Substitutions in a nanobody against an Amaricoccus DUF1127 protein

The target is a DUF1127 domain-containing protein from Amaricoccus: MAHIISFPASAPSLGLVDRVKKLFADLRLYQATVRELSDLSDRELADLGISRSSIRDIARQSVYAA

The starting binder is a nanobody, numbered sequentially rather than by an antibody scheme: QVQLVESGGGLVQAGGSLRLSCAASGSISSANVMGWYRQAPGKQRELVAAIIINVILNYADSVKGRFTLSRDNAKNTVYLQMNSLKPEDTAVYYCNVKSGGNYWGQGTQVTVSS

Predicted structure:
Amino acid sequence: MAHIISFPASAPSLGLVDRVKKLFADLRLYQATVRELSDLSDRELADLGISRSSIRDIARQSVYAA
Amino acid sequence: QVQLVESGGGLVQAGGSLRLSCAASGSISSANVMGWYRQAPGKQRELVAAIIINVILNYADSVKGRFTLSRDNAKNTVYLQMNSLKPEDTAVYYCNVKSGGNYWGQGTQVTVSS
Repeated sequence: MAHIISFPASAPSLGLVDRVKKLFADLRLYQATVRELSDLSDRELADLGISRSSIRDIARQSVYAA
Repeated sequence: QVQLVESGGGLVQAGGSLRLSCAASGSISSANVMGWYRQAPGKQRELVAAIIINVILNYADSVKGRFTLSRDNAKNTVYLQMNSLKPEDTAVYYCNVKSGGNYWGQGTQVTVSS
């Protein structure tokens, strides 16, 4: 146990189930972000520096840090 | 109906740090976009940073790497951590919430001396 190298990259206690839960939580966060930004007016999006055509790209980059 | 309470502004020397807070109450949830805008004398108001839920939407190019926006969704409060402050960051900082309309705080003055 003591010399077994953990494989998780960012959280030493995360197991496979927790990584899968995070993946689905991130997907739900992405979907919620797209939905709420899409409900904004063009004026409100412009105030945020966001075009309506870029909402999905911004949500993906912001949630997944790609 | 949304009410905003801003705090944390003040006078600081260049290179210093300040943390702004904006607590929102009323008809608001984590699904509402919150953000900080600033207006320097003689200039138009500009976006500084915005967040939805706990997802950062953007930062102004001039503050990237120096300012960090975060949100406590249980308190409907956003925080703007401002590090490595410069005289050009001097402005009135306004909290904004987009909830069926635009709601603005009264503003908090940030002054950075050289």

Every structure and binding outcome described here comes from computational prediction, not measurement.

1. The variant V33I/I52T/N58E alters three contacts of the starting design, which serves as the parent. Binder V33 rests on target L48, I52 lies against target E36, and N58 hydrogen-bonds to the backbone of target L48. Predicted affinity falls. The binder shifts, I33 and T52 only graze the target, and E58 touches target L48 without the hydrogen bond. Binder Y37 also loses its bond to the backbone of target D47. These lost bonds may explain the decline, though no single substitution can be blamed.

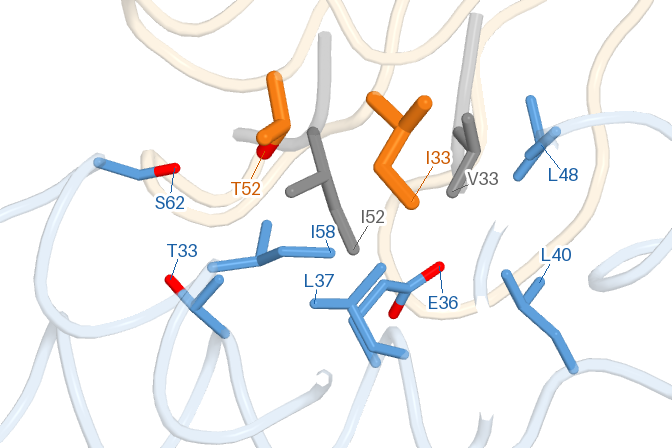
V33I and I52T are shown near target T33, E36, L48 and S62, with old side chains gray, new ones orange and target residues blue. The close-ups each come from a single predicted structure, whose polar contacts are dashed; some don't hold up in repeat predictions, and the text doesn't count them.

2. In V33I/N58W/K98N/G101K, binder V33 and N58, both in contact with target L48, change along with part of the CDR3 loop. There K98 lies against target E44 and L48 and forms a salt bridge with target D47, while G101 brushes target E44. Computed binding goes down sharply. The model finds no reliable placement for the binder, so new contacts cannot be read. Removing a positive charge from beside two acidic residues is one plausible cause.

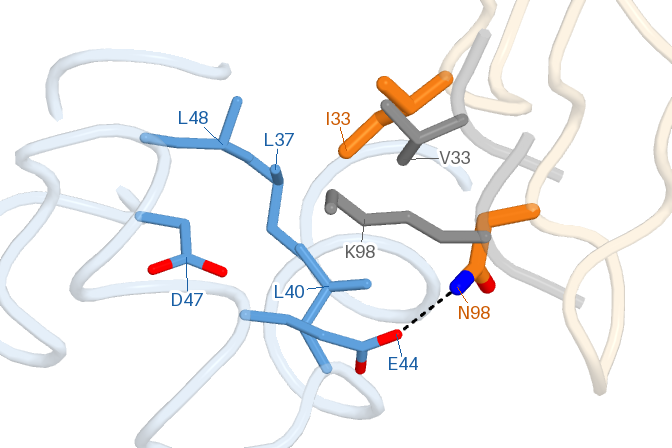
K98N and V33I are shown with target L40, E44, D47 and L48.

3. The substitutions I52N/L57F/G101R/N102Y span CDR2 and CDR3. Binder I52 and L57 sit against target E36 and L37 respectively, G101 and N102 skim target E44, and N102 also skims target D47. By the model, this variant is far less likely to bind. No dependable complex emerges. A polar side chain at 52 or a ring at 57 might disturb the packing against the target's helix, but the CDR3 changes could matter too.

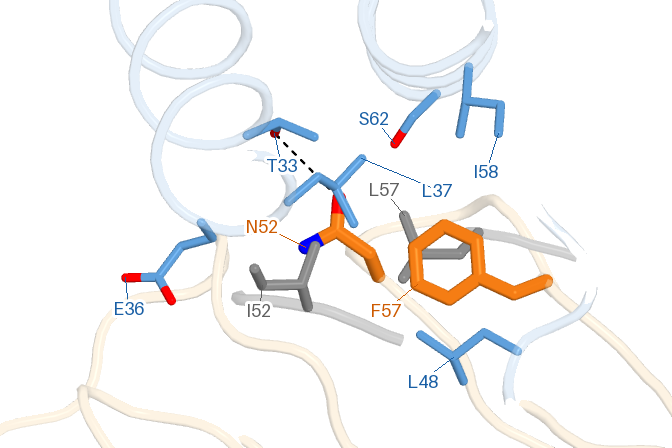
L57F and I52N appear beside target T33, E36, L37 and L48.

4. I53L changes only the branching of a CDR2 side chain that touches target L29. Predicted affinity rises. Binder L53 keeps that contact and also reaches target A32 and T33, a turn further along the helix. Leucine branches farther from the backbone than isoleucine, which probably suits this surface better. This variant becomes the parent.

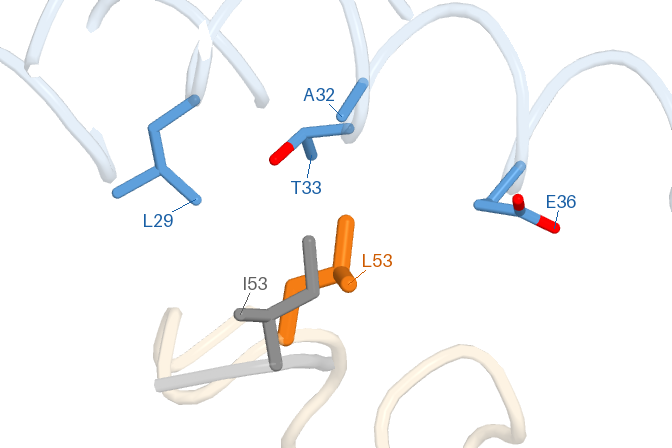
I53L is shown with target L29, A32, T33 and E36.

5. In S30I/V33I/I52L/G100R, binder S30 and G100 start with no steady contact, while V33 touches target L48 and I52 touches target E36. Computed binding goes up. In a shifted pose, I30 covers target L29 and A32, I33 stays on target L48, L52 meets target T33 and S62, and R100 makes a backbone hydrogen bond to target E36. Binder A31 moves from target E36 onto A32 and T33. The added nonpolar packing may outweigh losses such as the hydrogen bond from binder Y37. All four substitutions are carried forward.

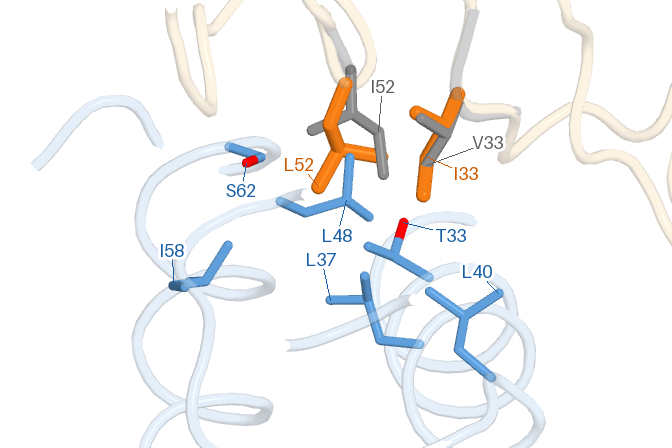
I52L and V33I appear with target T33, L37, L48 and S62, the old binder laid onto the new pose.

6. A50Q/L52Y/L57V/S99A replaces binder L52, which lies on target T33 and S62, and L57, which now lies on target L48 and I50. Binder A50 and S99 lightly touch target L48 and E36 respectively. Predicted affinity falls steeply, and the binder cannot be placed with confidence. Glutamine and tyrosine may crowd the interface, while the shorter valine may fail to reach it.

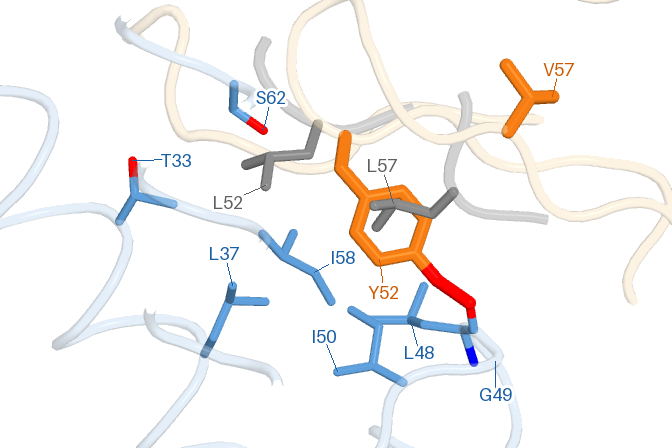
L52Y and L57V are shown with target T33, L48, I50 and S62.

7. With I33N/L52V/N58D, the residues replaced are binder I33, on target L48; L52, on target T33 and S62; and N58, which touches target L48 and hydrogen-bonds to the backbone of target D47. The model rates this variant much less likely to bind and gives it no convincing pose. Likely costs include less hydrophobic surface at 33 and 52 and a negative charge near target D47.

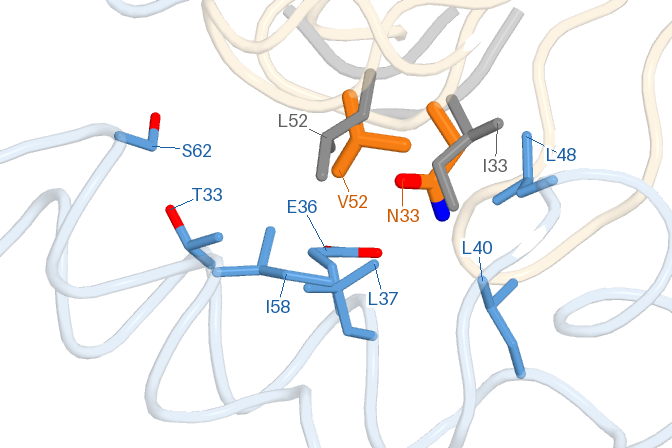
L52V and I33N appear among target T33, L37, L48 and S62.

8. A31L enlarges the binder alanine that sits against target A32 and T33. Computed binding goes down by a large margin. L31 touches target L29, A32, T33 and E36, but neighboring binder I30 loses its hold on target L29 and A32, and binder K98 loses a salt bridge to target E44. Alanine probably lets CDR1 approach the helix closely, so a larger residue gains contacts at its neighbor's expense.

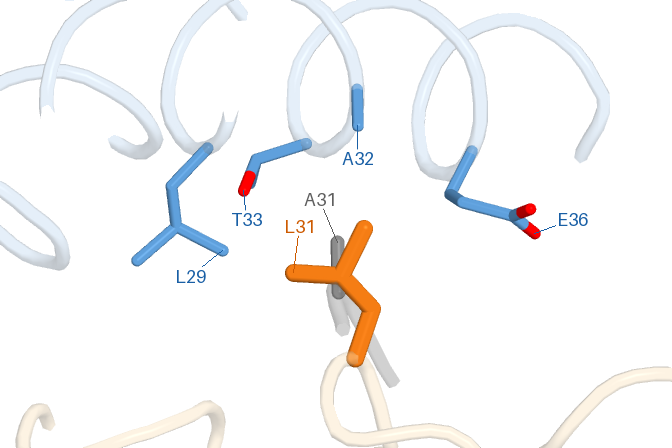
A31L is shown against target L29, A32, T33 and E36.

9. A31H/L52H/K98H/N102K involves all three loops. Binder A31 touches target A32 and T33, L52 touches target T33 and S62, and K98 and N102 engage target E44 by a salt bridge and a hydrogen bond respectively. There is a large fall in predicted affinity. H52 hydrogen-bonds to target T33, H98 rests on target L40, and K102 takes over the salt bridge. However, H31 makes only glancing contact, binder I30 comes off the helix, and binder L57 leaves target L48. The new polar contacts apparently cannot repay the lost packing.

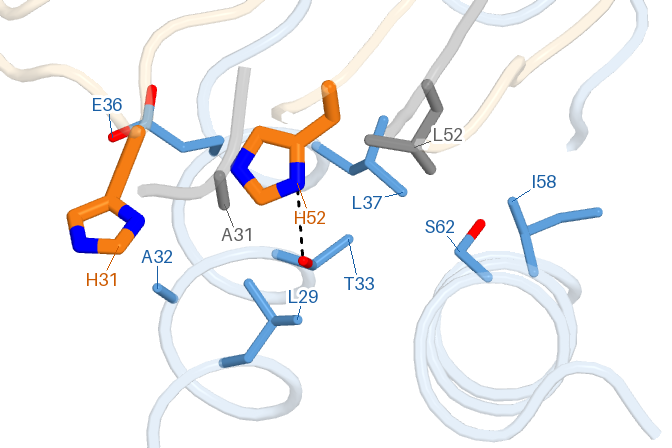
L52H and A31H appear with target L29, T33, E36 and S62.

10. I30V trims one carbon from the binder residue covering target L29 and A32. Computed binding is essentially unchanged. V30 keeps only the contact with target L29, which suggests that reaching target A32 from this position adds little. The parent retains I30.

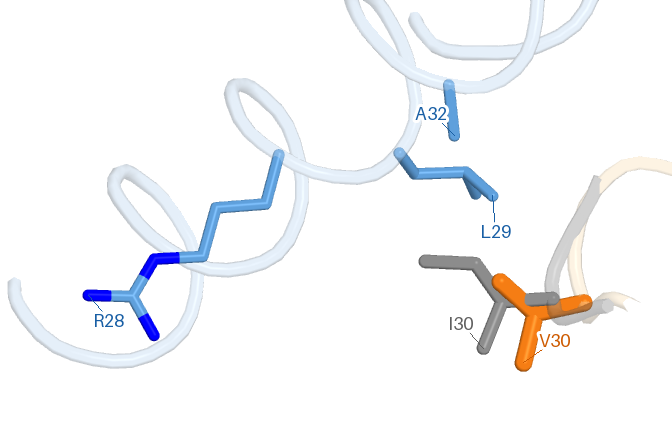
I30V is shown beside target R28, L29 and A32.

11. In A31K/L52R/V55A, binder A31 starts on target A32 and T33, L52 on target T33 and S62, and V55 on target S62. Binding becomes far less likely, by the model, and no trustworthy arrangement of the two chains is found. Long, charged side chains are probably hard to accommodate where alanine and leucine fit closely, even with the acidic target E36 nearby.

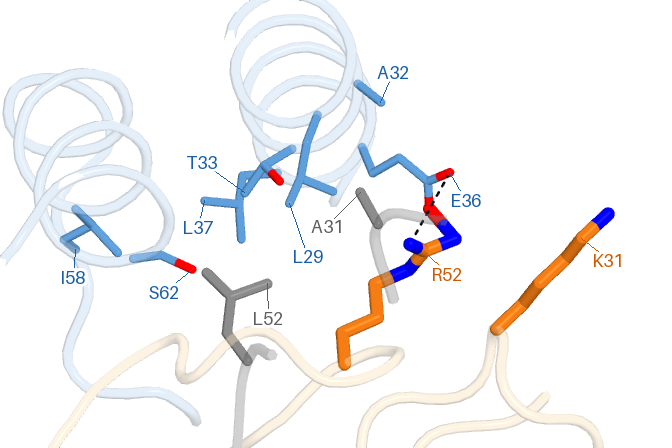
L52R and A31K appear near target A32, T33, E36 and S62.

12. L57P puts proline in place of the binder leucine that lies against target L48 and I50. Predicted affinity falls. P57 has no steady contact, binder L47 separates from target L48, and binder L53 from target S62, although binder Y37 gains a hydrogen bond to target D47. Proline lacks leucine's reach and restricts the backbone, and either property could loosen the fit of CDR2.

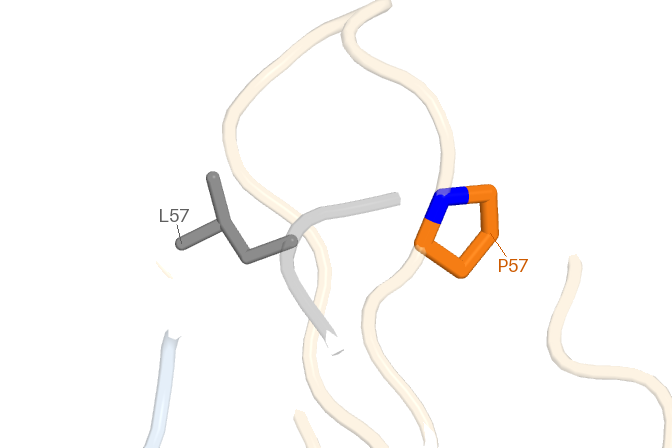
L57P is shown with the old binder laid onto the new pose and no target residue close enough to draw.

13. I30W/L53I/L57I/S99Y introduces two aromatic residues and two isoleucines. In the parent, I30 touches target L29 and A32, L53 touches target L29 and S62, L57 touches target L48 and I50, and S99 grazes target E36. Computed binding goes down. Y99 now lies against target E36 and I53 keeps the leucine's contacts, but W30 hardly reaches target L29 and I57 misses target I50. Poorer packing at 30 and 57 may be responsible, as may reversing the favorable I53L.

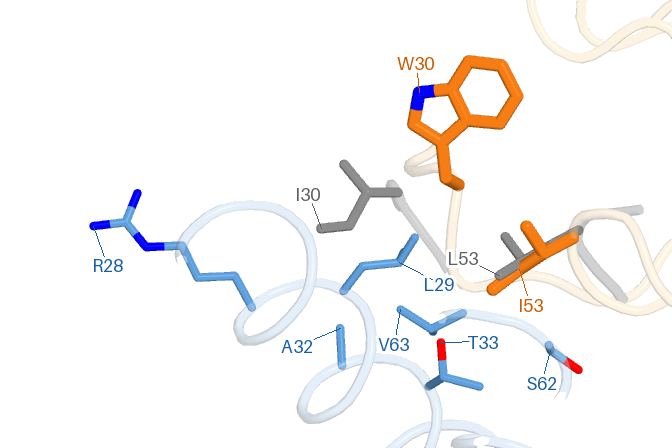
L53I and I30W appear with target L29, A32, S62 and V63.

14. S29G/M34W/N58K changes two CDR1 residues that have no steady target contact, along with binder N58, which touches target L48 and hydrogen-bonds to the backbone of target D47. By the model, this variant is more likely to bind. K58 preserves both contacts, G29 and W34 stay off the target, and binder K98 gains packing against target L40 and E44. Lysine may suit the acidic region around target D47, or the other substitutions may reshape CDR1; the contacts do not settle the cause. All three pass into the new parent.

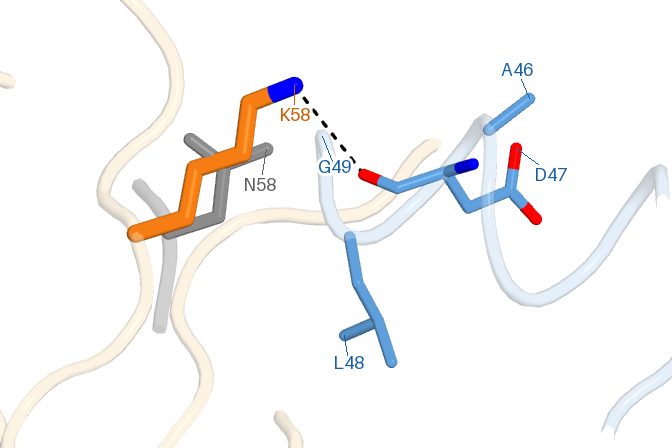
N58K is shown with target A46, D47, L48 and G49.

15. A31I places a branched side chain where binder A31 meets target A32 and T33. Predicted affinity falls sharply. I31 spreads over target L29, A32, T33 and E36, while binder I30 loses target L29 and A32 and binder L57 loses target L48. The resemblance to A31L supports the inference that position 31 has little room for bulk, however it is branched.

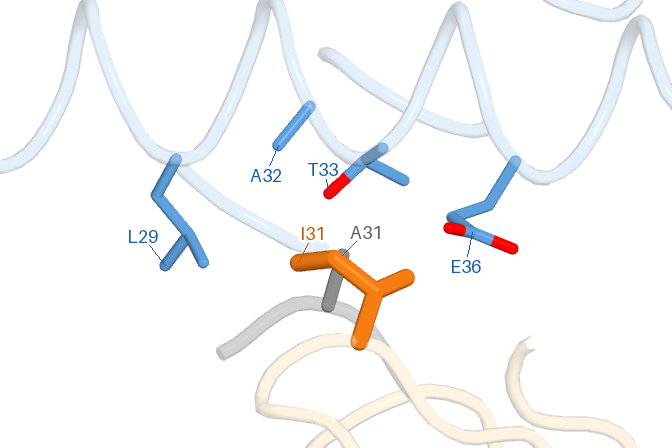
A31I appears against target L29, A32, T33 and E36.

16. K58G/K98E/R100S replaces three basic binder residues. K58 contacts target L48 and the backbone of target D47, K98 lies on target L40 and E44, and R100 has a backbone hydrogen bond to target E36. Computed binding goes far down. S100 keeps the backbone bond, but G58 only brushes target L48, and E98 sits near the like charges of target E36 and D39. Repulsion and the lost bond at 58 probably outweigh new packing by binder I33.

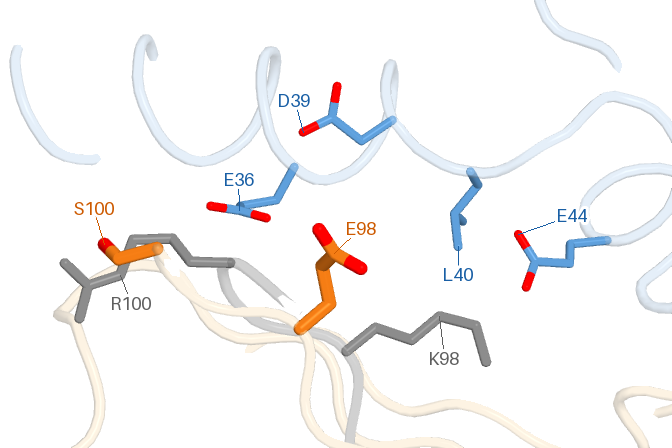
K98E and R100S are shown with target E36, D39, L40 and E44.

17. In I30Y/L52D/L53R, binder I30 starts against target R28, L29 and A32, L52 against target T33 and S62, and L53 against target L29, S62 and V63. The model makes this variant much less likely to bind. The pose moves, leaving Y30 without a steady contact, D52 near the negative charge of target E36, and R53 just grazing that glutamate. Binder A31 also leaves its site. Exchanging a hydrophobic patch for charged residues is a likely cause.

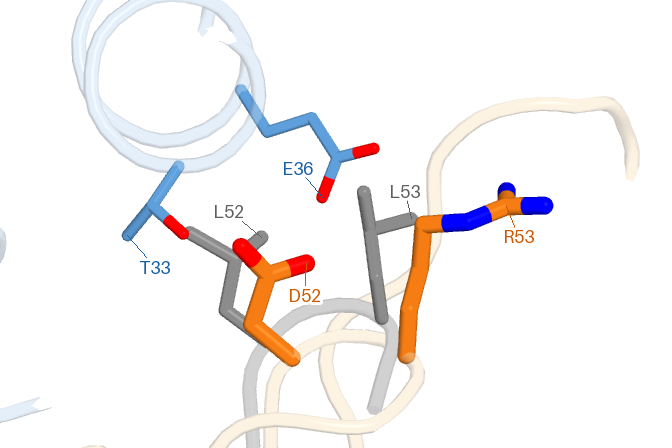
L53R and L52D appear with target T33 and E36, the old binder laid onto the new pose.

18. A31W/A50F/L57I/N102H alters binder A31, on target A32 and T33, and L57, on target L48 and I50. Binder A50 and N102 make only faint contact with target L48 and E44 respectively. Predicted affinity falls greatly, and the model cannot settle on a pose. A clash from W31 would agree with the results for leucine and isoleucine there, although this variant does not isolate it.

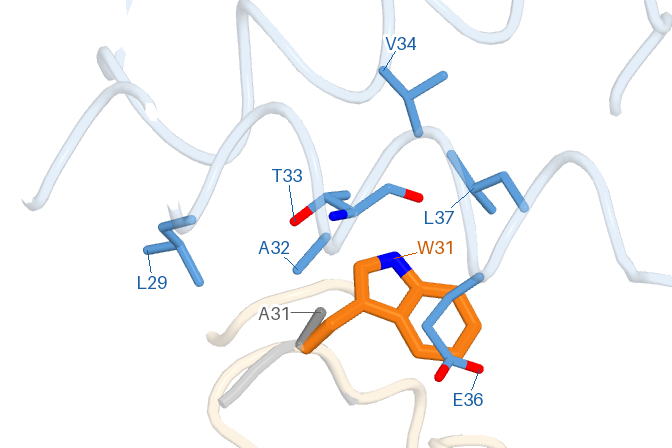
A31W is shown with target L29, A32, T33 and E36, the variant laid onto the earlier design's pose.

The best design is variant 14, whose predicted binding is far better than that of the start. It carries S29G/S30I/V33I/M34W/I52L/I53L/N58K/G100R, and its interface is modelled with confidence.

Its sequence is: QVQLVESGGGLVQAGGSLRLSCAASGSIGIANIWGWYRQAPGKQRELVAAILLNVILKYADSVKGRFTLSRDNAKNTVYLQMNSLKPEDTAVYYCNVKSRGNYWGQGTQVTVSS

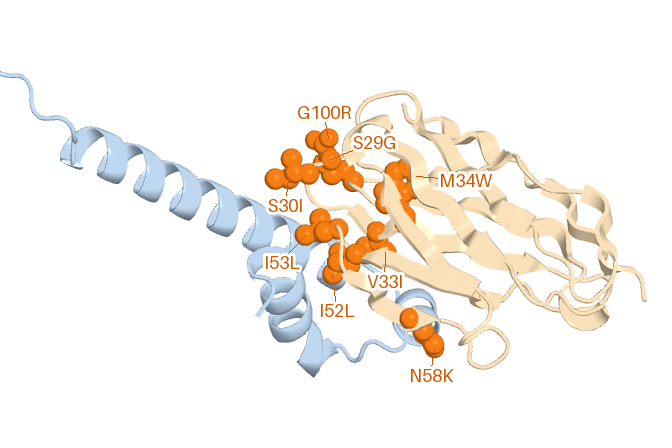
The whole final complex is shown with the target pale blue, the binder pale orange and the side chains that differ from the start as orange spheres.

For this target, the predictions favor a closely fitted aliphatic surface. Binder I30 and A31 lie along the helix from target R28 to T33, L52 and L53 span from that helix to target S62 and V63, and V55 adds a contact with target S62. Binder L47 and L57 cover target L48, with L57 also reaching target I50. Single substitutions give the firmest guidance: alanine over larger residues at 31, leucine over isoleucine at 53, leucine over proline at 57, and either isoleucine or valine at 30.

Toward the acidic stretch from target E36 to D47, the predictions favor basic residues. Binder K58 bonds to the backbone of target D47, and K98 lies across target L40 and E44. Binder R100 bonds to target E36 through backbone, a contact that serine also makes. This preference is less certain, as is that for leucine at 52, because it rests on combined substitutions. The predictions argue against bulk at binder position 31 and proline at 57 and, more tentatively, against polar, charged or aromatic residues at 52, large rings at 30, and acidic residues at 58 or 98.